# Reshaping a minibinder against U20-hexatoxin-Hi1a

The starting design was a 65-residue minibinder with three helices. Its first two helices lay against a surface made mostly of loops on the target, the spider protein U20-hexatoxin-Hi1a.

Target sequence: MYQFLIIVILAAFVNGAQEKTECQQHRERETRSRAPLPLRLIPECDENGEYKPLQCFKDSKFCACWDKTGQPMTEPKQGIKACECIVQRETVQKIRGLIGAFTPQCEEDGKYSKMQCHGSTGHCWCVEQVSGRNVTAPVRGRLEC

Starting binder sequence: MKEMVEGMIEYIFANEKTAAKANLFLKSFVLMMEPLAETEQERRDIKQLVKEAKERIEAMKRAEQ

Here is the predicted structure of the unmutated complex.
């Protein structure tokens, strides 16, 4: 009896070795859902099984930038193409008392503005619009990007 | 059309439990439903139902703070 119970417990451990993430489980539920298509958003998961930031309805093209818990951080909007700038901005804005900290400037489509400025230092620089990676060193005052 | 739109809005609130989620689904739904209204009465009904849904979302936002 005791040996039979141990064998059953060990078999259960082996069968449960690969658990789906919350995003992957959410995706599976939405894939099986019988909800009308306009009311289904099938989430996108990354290679680690975490929620991708950019989540969109296929038909309406409304999108939002999601946090790692699967909650929208932004108001819904059509035409969002990137979330890195928006996520950084929202993260900085959530920290009250960080007045004077750099807040990135984002385009209507969620990409970084080509020129970034630090308002409290008066320094500006150019960035790659999707990643936000610095292309130039900071200079005092505006520059051509 | 009024009862159908009302029922679909209630489906959103039954399934999307945060203000952020409900707002996302409402925006998508409204965009797809508004062109289907054929009469001025239907347009007014949809507008009123959407207004009420937005107020409910704002109440949810306040409760989440």
């Amino acid at each position: 009896m005791y040996q039979f119970l141990i064998i059953v417990i060990l078999a259960a451990f082996v069968n449960g070795a690969q658990e789906k993430t919350e995003c992957q489980q959410h995706r599976e539920r939405e894939t099986r859902s019988r909800a009308p298509l306009p009311l289904r958003l099938i989430p996108e998961c990354d290679e680690n099984g975490e929620y991708k930031p950019l989540q969109c309805f296929k038909d309406s093209k409304f999108c939002a930038c999601w946090d790692k818990t699967g909650q929208p951080m932004t108001e819904p909007k059509q035409g969002i193409k990137a979330c890195e700038c928006i996520v950084q901005r929202e993260t900085v804005q959530k920290i009250r008392g960080l007045i004077g900290a750099f807040t990135p400037q984002c385009e209507e489509d969620g990409k970084y503005s080509k020129m970034q400025c630090h308002g409290s230092t008066g320094h500006c620089w150019c960035v790659e619009q999707v990643s936000g990676r610095n292309v130039t060193a900071p200079v005092r005052g505006r520059l051509e990007c | 059309m009024k009862e159908m739109v009302e029922g679909m809005i209630e489906y959103i609130f039954a399934n999307e439990k945060t203000a952020a989620k409900a707002n996302l689904f409402l925006k998508s739904f409204v965009l797809m439903m508004e062109p289907l209204a054929e009469t001025e009465q239907e347009r007014r009904d949809i507008k009123q139902l959407v207004k009420e849904a937005k107020e409910r979302i704002e109440a949810m936002k306040r409760a989440e703070q």

From the binder's first helix, Met8, Tyr11 and Ile12 gathered around the target loop bearing Ala35, Pro36 and Leu39. From its second helix, Phe25 and Phe29 also met target Leu39, while Lys21 and Leu24 leaned on target Trp66.

Nothing was measured in a laboratory: the structures were computed, and each effect was judged from the predicted interface. Every mutant was made from the running best and compared with it.

## Phe29 to Leu

Changing Phe29 to Leu in the binder's second helix gave a large predicted gain. The phenylalanine had rested on target Leu39, whereas leucine met target Pro38, as binder Met8 now did too. A smaller hydrophobic side chain may have let both helices settle better around this loop. The mutant became the running best.

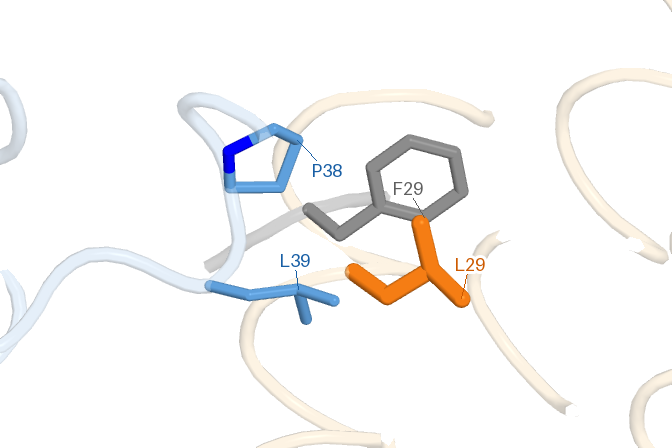
Phe29 to Leu, with the old side chain in gray, the new one in orange, and target Pro38 and Leu39 in blue. Here and below, any dashes link polar atoms that lie close in one sampled model; only those that persist from model to model count as bonds in the text.

## Leu24 to Phe

With Leu24 changed to Phe, also in the second helix, predicted affinity was lower. Leucine had sat among target Phe57, Trp66, Pro72 and Pro76. The ring kept these neighbors and added target Leu41 and Ala64, but binder Tyr11 left target Leu39, and binder Thr18 left target Gln71. The extra bulk perhaps shifted the binder.

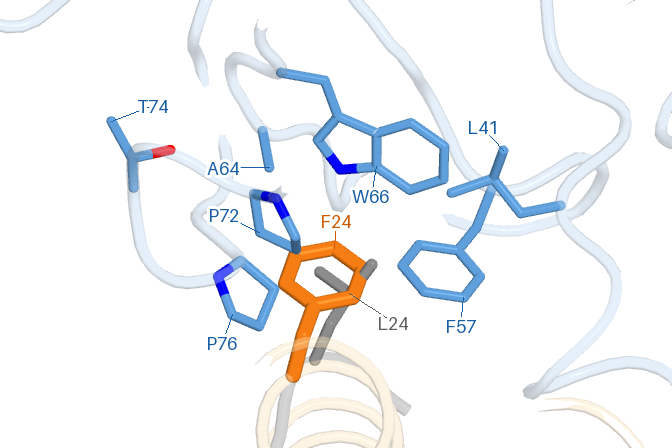
Leu24 to Phe among target Phe57, Ala64, Trp66 and Pro72.

## Met8 to Trp

The mutation of Met8 to Trp in the first helix brought a large predicted loss. Methionine had lain across target Pro36 and Pro38, and the mutant could not be placed reliably. A broad, rigid ring probably could not follow the loop as a flexible chain had.

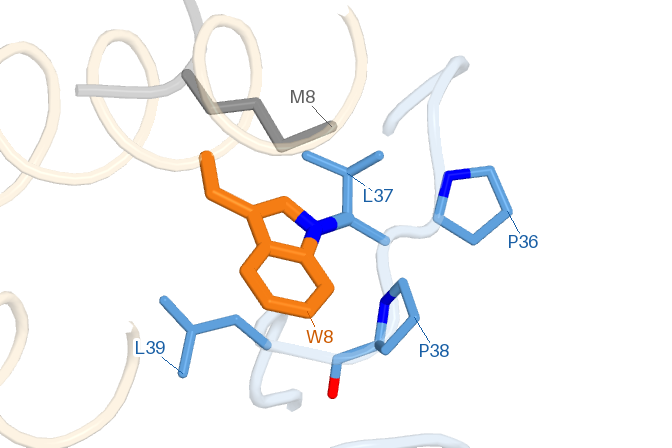
Met8 to Trp beside target Pro36, Leu37, Pro38 and Leu39.

## Leu24 to Ala

Changing binder Leu24 to Ala was expected to hurt greatly. No dependable bound structure emerged, but a lone methyl group would presumably leave empty the hydrophobic space that leucine had filled against target Phe57 and Trp66.

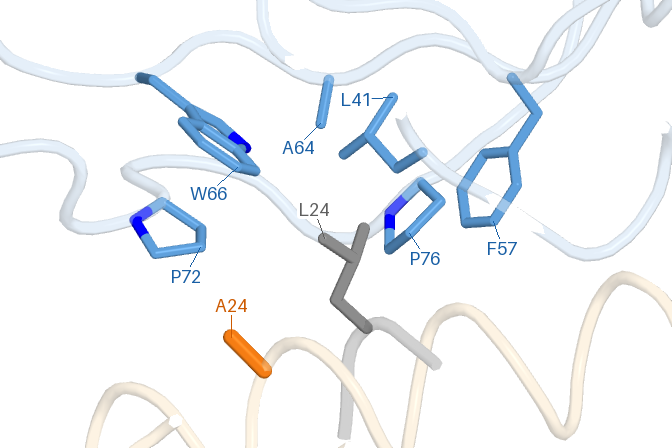
Leu24 to Ala facing target Phe57, Trp66, Pro72 and Pro76.

## Ile12 to Leu

When Ile12 went to Leu in the first helix, predicted affinity was far lower. Isoleucine had pressed against target Leu39, while the mutant's placement was uncertain. The two side chains differ only in where they branch, suggesting that shape mattered here beyond hydrophobicity.

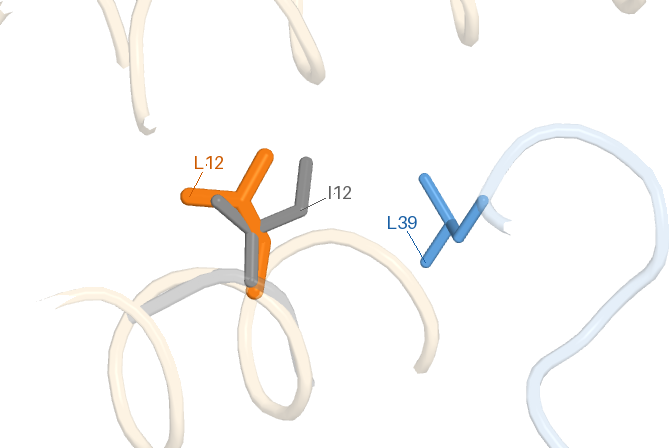
Ile12 to Leu near target Leu39, with the mutant laid onto the earlier design's pose.

## Ala20 to Leu

The mutation of Ala20 to Leu, early in the second helix, left predicted affinity about the same. Both residues touched target Pro72, so the longer chain found no new partner. Elsewhere, binder Met32 reached target Phe62, while hydrogen bonds to target Gln71 and Glu75 disappeared. The running best kept alanine.

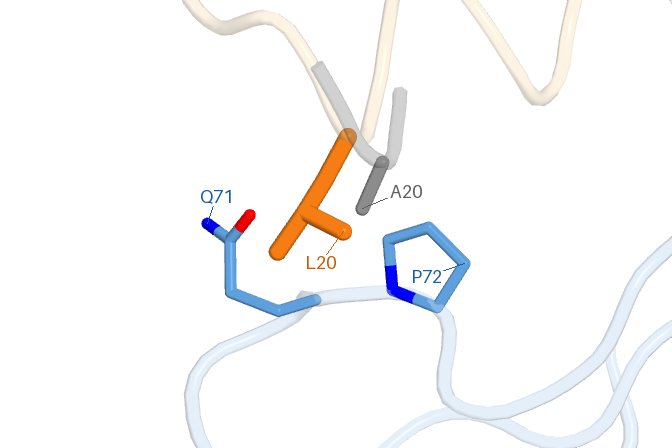
Ala20 to Leu next to target Gln71 and Pro72.

## Tyr11 to Asp

Changing Tyr11 to Asp in the first helix produced a large predicted loss. Tyrosine had covered target Ala35, Pro36 and Leu39, and without it the model found no convincing arrangement. A short, charged side chain was probably a poor cover for that nonpolar patch.

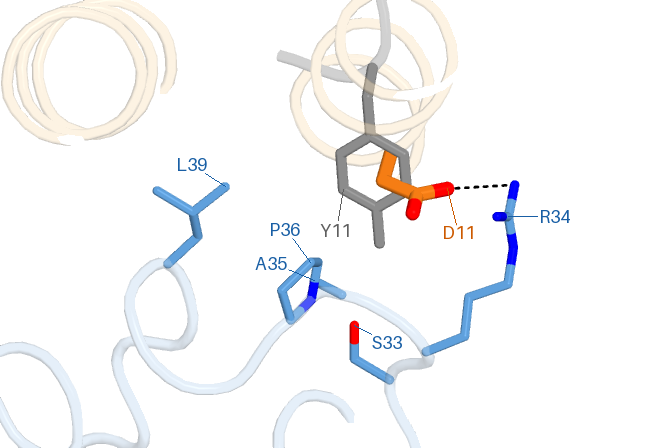
Tyr11 to Asp alongside target Ala35, Pro36 and Leu39.

## Leu29 to Lys

With binder Leu29 changed to Lys, predicted affinity was much lower. Leucine had rested on target Pro38, but the lysine's contacts could not be established. Bringing a charge against proline would likely cost it favorable interactions with water.

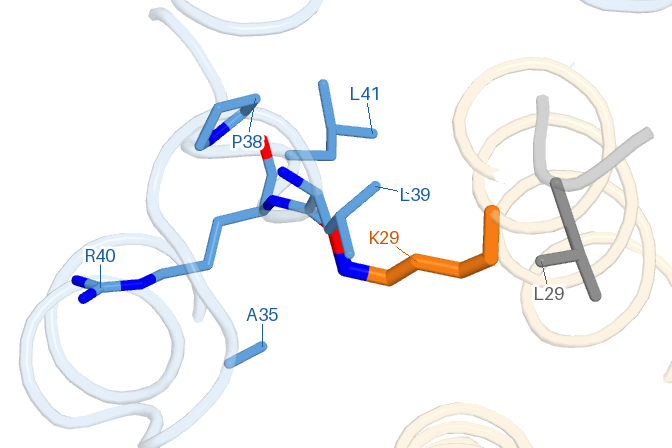
Leu29 to Lys near target Pro38, Leu39 and Arg40.

## Ile12 to Met

The mutation of binder Ile12 to Met was expected to hurt badly, and it yielded no trustworthy complex. Like leucine, methionine is hydrophobic but lacks a branch next to the backbone. Isoleucine's compact shape seemed to be what suited target Leu39.

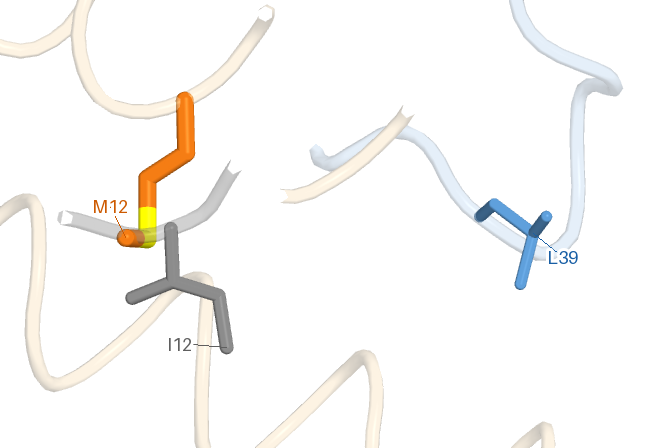
Ile12 to Met beside target Leu39.

## Leu24 to Tyr

Taking binder Leu24 to Tyr caused a large predicted loss and left the binding geometry unresolved. Tyrosine has the bulk of phenylalanine plus a hydroxyl, which may have been hard to bury in leucine's place against target Phe57 and Trp66.

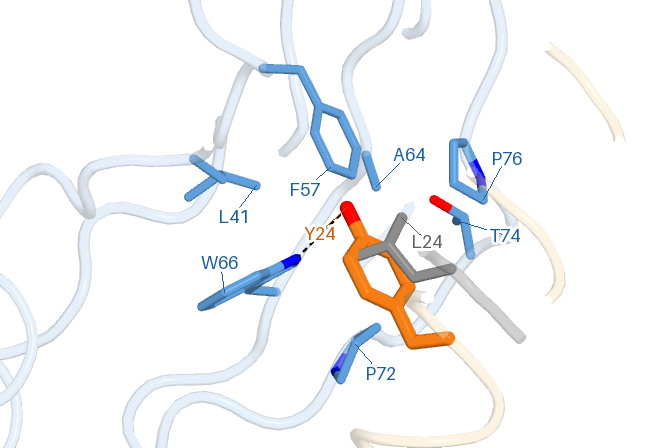
Leu24 to Tyr among target Phe57, Trp66, Thr74 and Pro76.

## Leu29 to Arg

For binder Leu29 to Arg, predicted affinity was far lower. The model could not position this mutant with any certainty. As with lysine, a long, positively charged chain appeared ill suited to replace the nonpolar contact with target Pro38.

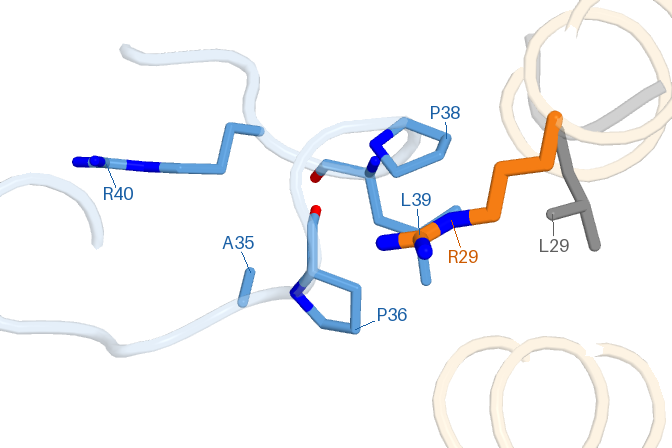
Leu29 to Arg near target Pro38, Leu39 and Arg40, overlaid on the earlier design's pose.

## Phe25 to Ala

Changing Phe25 to Ala in the second helix led to a large predicted loss. The ring had spanned target Leu39, Leu41 and Phe57, linking two stretches of the target chain. The mutant had no reliable fit, plausibly because alanine was too small to bridge them.

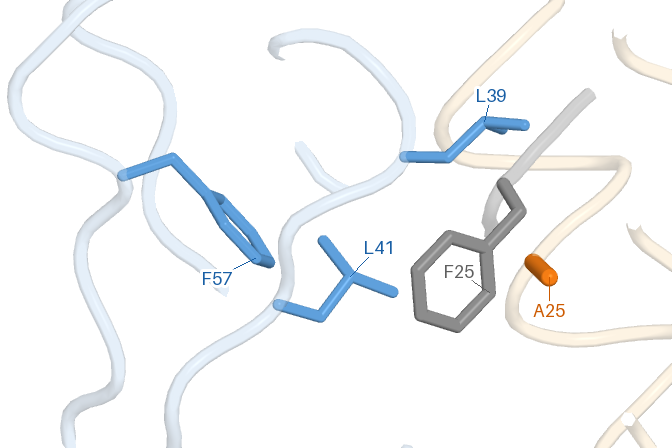
Phe25 to Ala opposite target Leu39, Leu41 and Phe57.

## Met8 to Glu

The mutation of binder Met8 to Glu was expected to hurt severely. Where this mutant would sit was unclear. Glutamate is close to methionine in length, but the rings of target Pro36 and Pro38 presumably offered nothing to offset its charge.

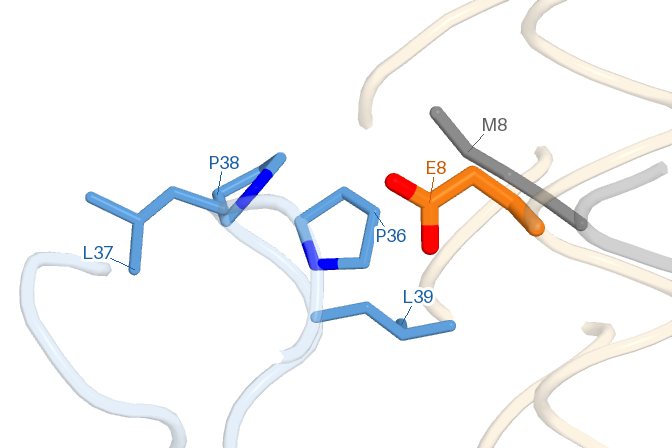
Met8 to Glu by the target loop from Pro36 to Leu39.

## Ser28 to Trp

When Ser28 went to Trp in the second helix, predicted affinity was much lower. Tryptophan kept serine's hydrogen bond to the backbone of target Pro38 and its contact with Phe57, and also reached target Ser60 and Phe62. However, binder Leu29 came off target Pro38, and binder Asn23 lost its hydrogen bond to target Glu75. The ring may have made room at its neighbors' expense.

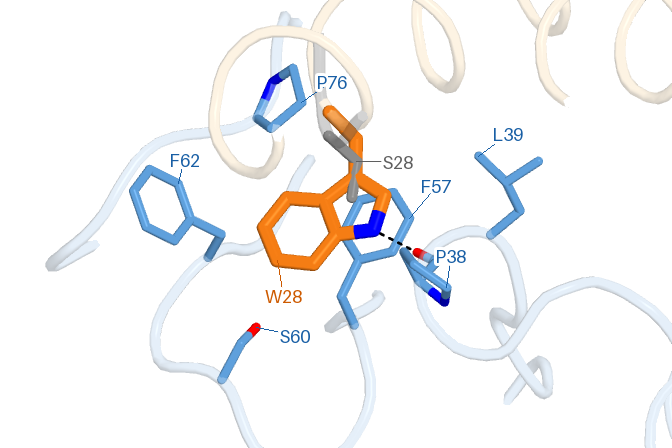
Ser28 to Trp amid target Pro38, Phe57, Ser60 and Phe62.

## Asn15 to Arg

Changing Asn15 to Arg in the first helix was expected to help. Asparagine had no consistent partner on the target. Arginine formed a salt bridge with target Glu30 and a hydrogen bond to the backbone of target Leu39, a residue that binder Met8 also touched again. Length and positive charge apparently brought these polar groups within reach. This mutant, carrying Leu29 and Arg15, became the running best.

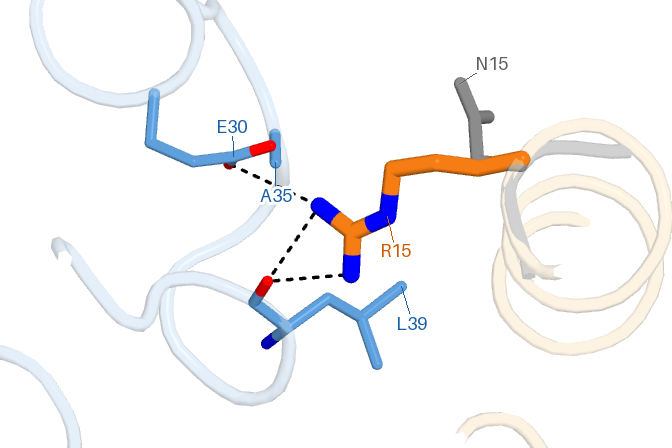
Asn15 to Arg with target Glu30, Ala35 and Leu39.

## Lys21 to Arg

With Lys21 changed to Arg in the second helix, predicted affinity was higher. Both residues lay against target Trp66 and Pro72 and hydrogen-bonded to the backbone of target Gly70, so their own contacts did not explain the difference. Arginine's flat end may have suited the tryptophan ring better, and binder Arg15 now also leaned on target Leu39. Arg21 joined Leu29 and Arg15 in the running best.

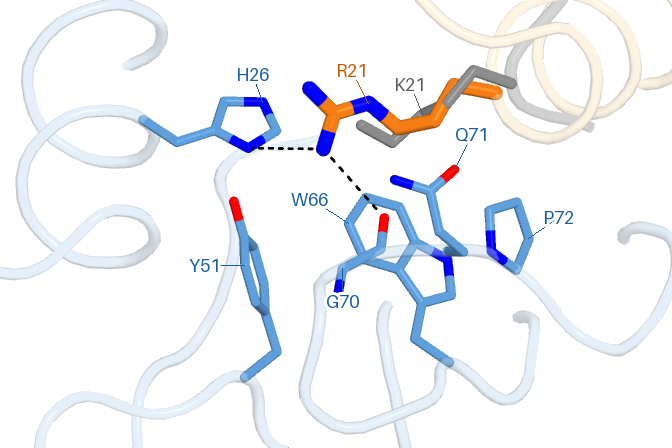
Lys21 to Arg beside target Trp66, Gly70 and Pro72.

## Arg15 to Met

The mutation of binder Arg15 to Met gave a predicted loss. Methionine made no lasting contact, giving up the salt bridge to target Glu30 and the hydrogen bond to target Leu39. Binder Glu16 also came near target Glu30, putting like charges together. Length alone was apparently not enough.

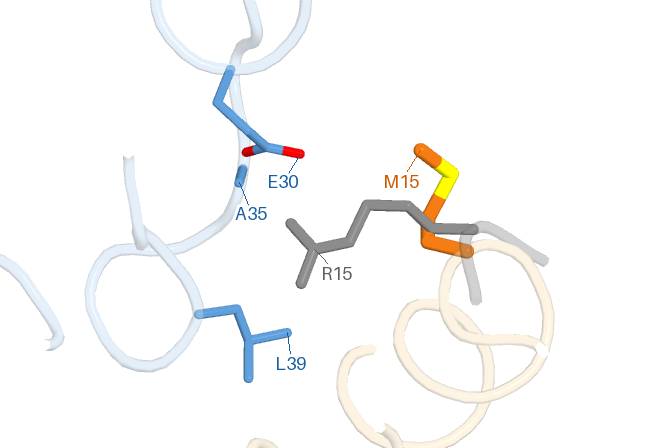
Arg15 to Met near target Glu30, Ala35 and Leu39.

## Ile12 to Tyr

For binder Ile12 to Tyr, predicted affinity was far lower. Tyrosine still touched target Leu39 and added a hydrogen bond to its backbone, but binder Tyr11 and Arg15 both lost their hold on that residue. Binder Glu16 again approached target Glu30. The larger side chain probably disrupted the cluster around the loop.

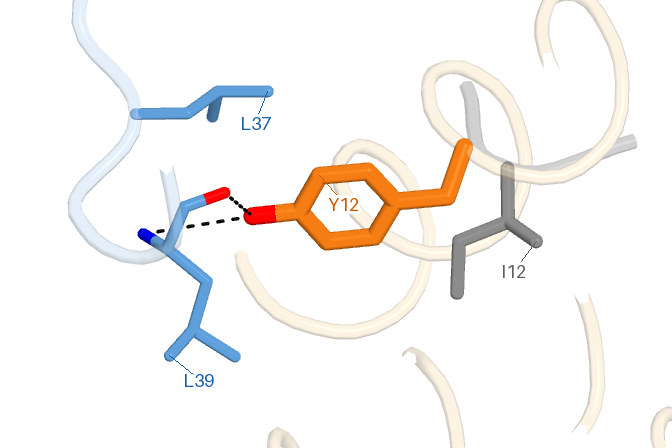
Ile12 to Tyr next to target Leu37 and Leu39.

## Arg21 to Val

Changing binder Arg21 to Val resulted in a large predicted loss. Valine kept the contact with target Pro72 but reached neither Trp66 nor the backbone of Gly70. Since lysine and arginine had both done so, the position seemed to need a long chain ending in a hydrogen-bond donor.

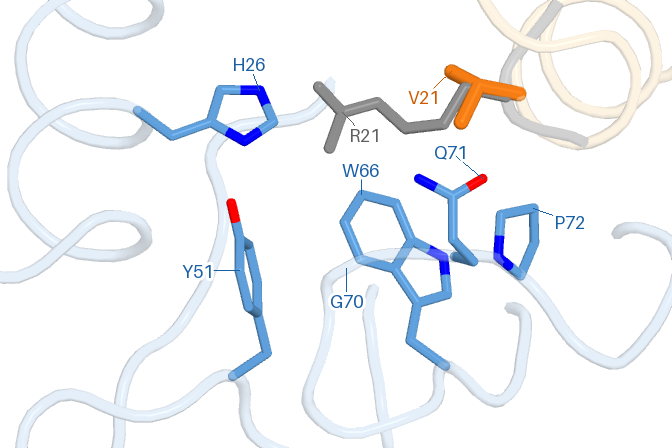
Arg21 to Val facing target Trp66, Gly70 and Pro72.

## Phe29 to Leu, Asn15 to Arg and Lys21 to Arg together

The best design overall carried these three mutations. Its predicted affinity was far higher than that of the start, and its interface was modelled with confidence.

Final binder sequence: MKEMVEGMIEYIFAREKTAARANLFLKSLVLMMEPLAETEQERRDIKQLVKEAKERIEAMKRAEQ

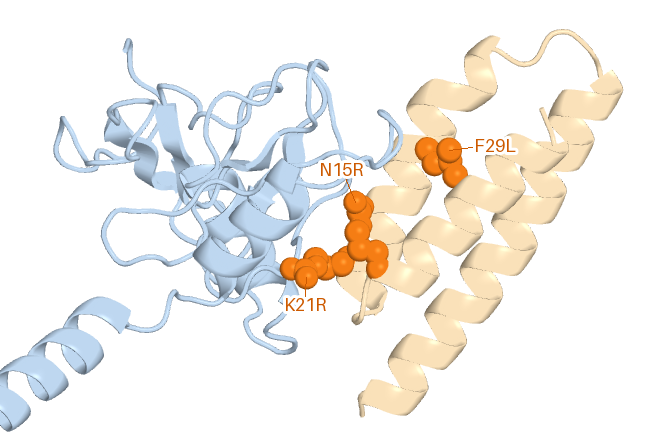
The whole final complex, with the target in pale blue, the binder in pale orange, and binder Arg15, Arg21 and Leu29 as orange spheres.

## What the predictions favored

The predictions favored a closely fitted, largely nonpolar surface around the target loop from Ala35 to Leu39. On the binder, that meant a flexible Met8, an aromatic Tyr11, a compact, branched Ile12 and a medium-sized Leu29. Binder Phe25 bridged from that loop to target Phe57, while binder Leu24 suited the space by target Trp66 better than the smaller or aromatic residues tried.

Around this core, long, positively charged hydrogen-bond donors were preferred: binder Arg15 for target Glu30 and the Leu39 backbone, and binder Arg21 for target Trp66 and the Gly70 backbone. Binder position 20 accepted either alanine or leucine.

The changes to avoid in the binder were charge at positions 8, 11 and 29, short side chains at 21, 24 and 25, and large rings at 8, 12, 24, 28 and 29. Even close relatives of isoleucine fared poorly at 12. Where a large ring won new contacts but other residues lost theirs, predicted affinity fell, so the favored side chain was one that fitted its own site and left its neighbors in place.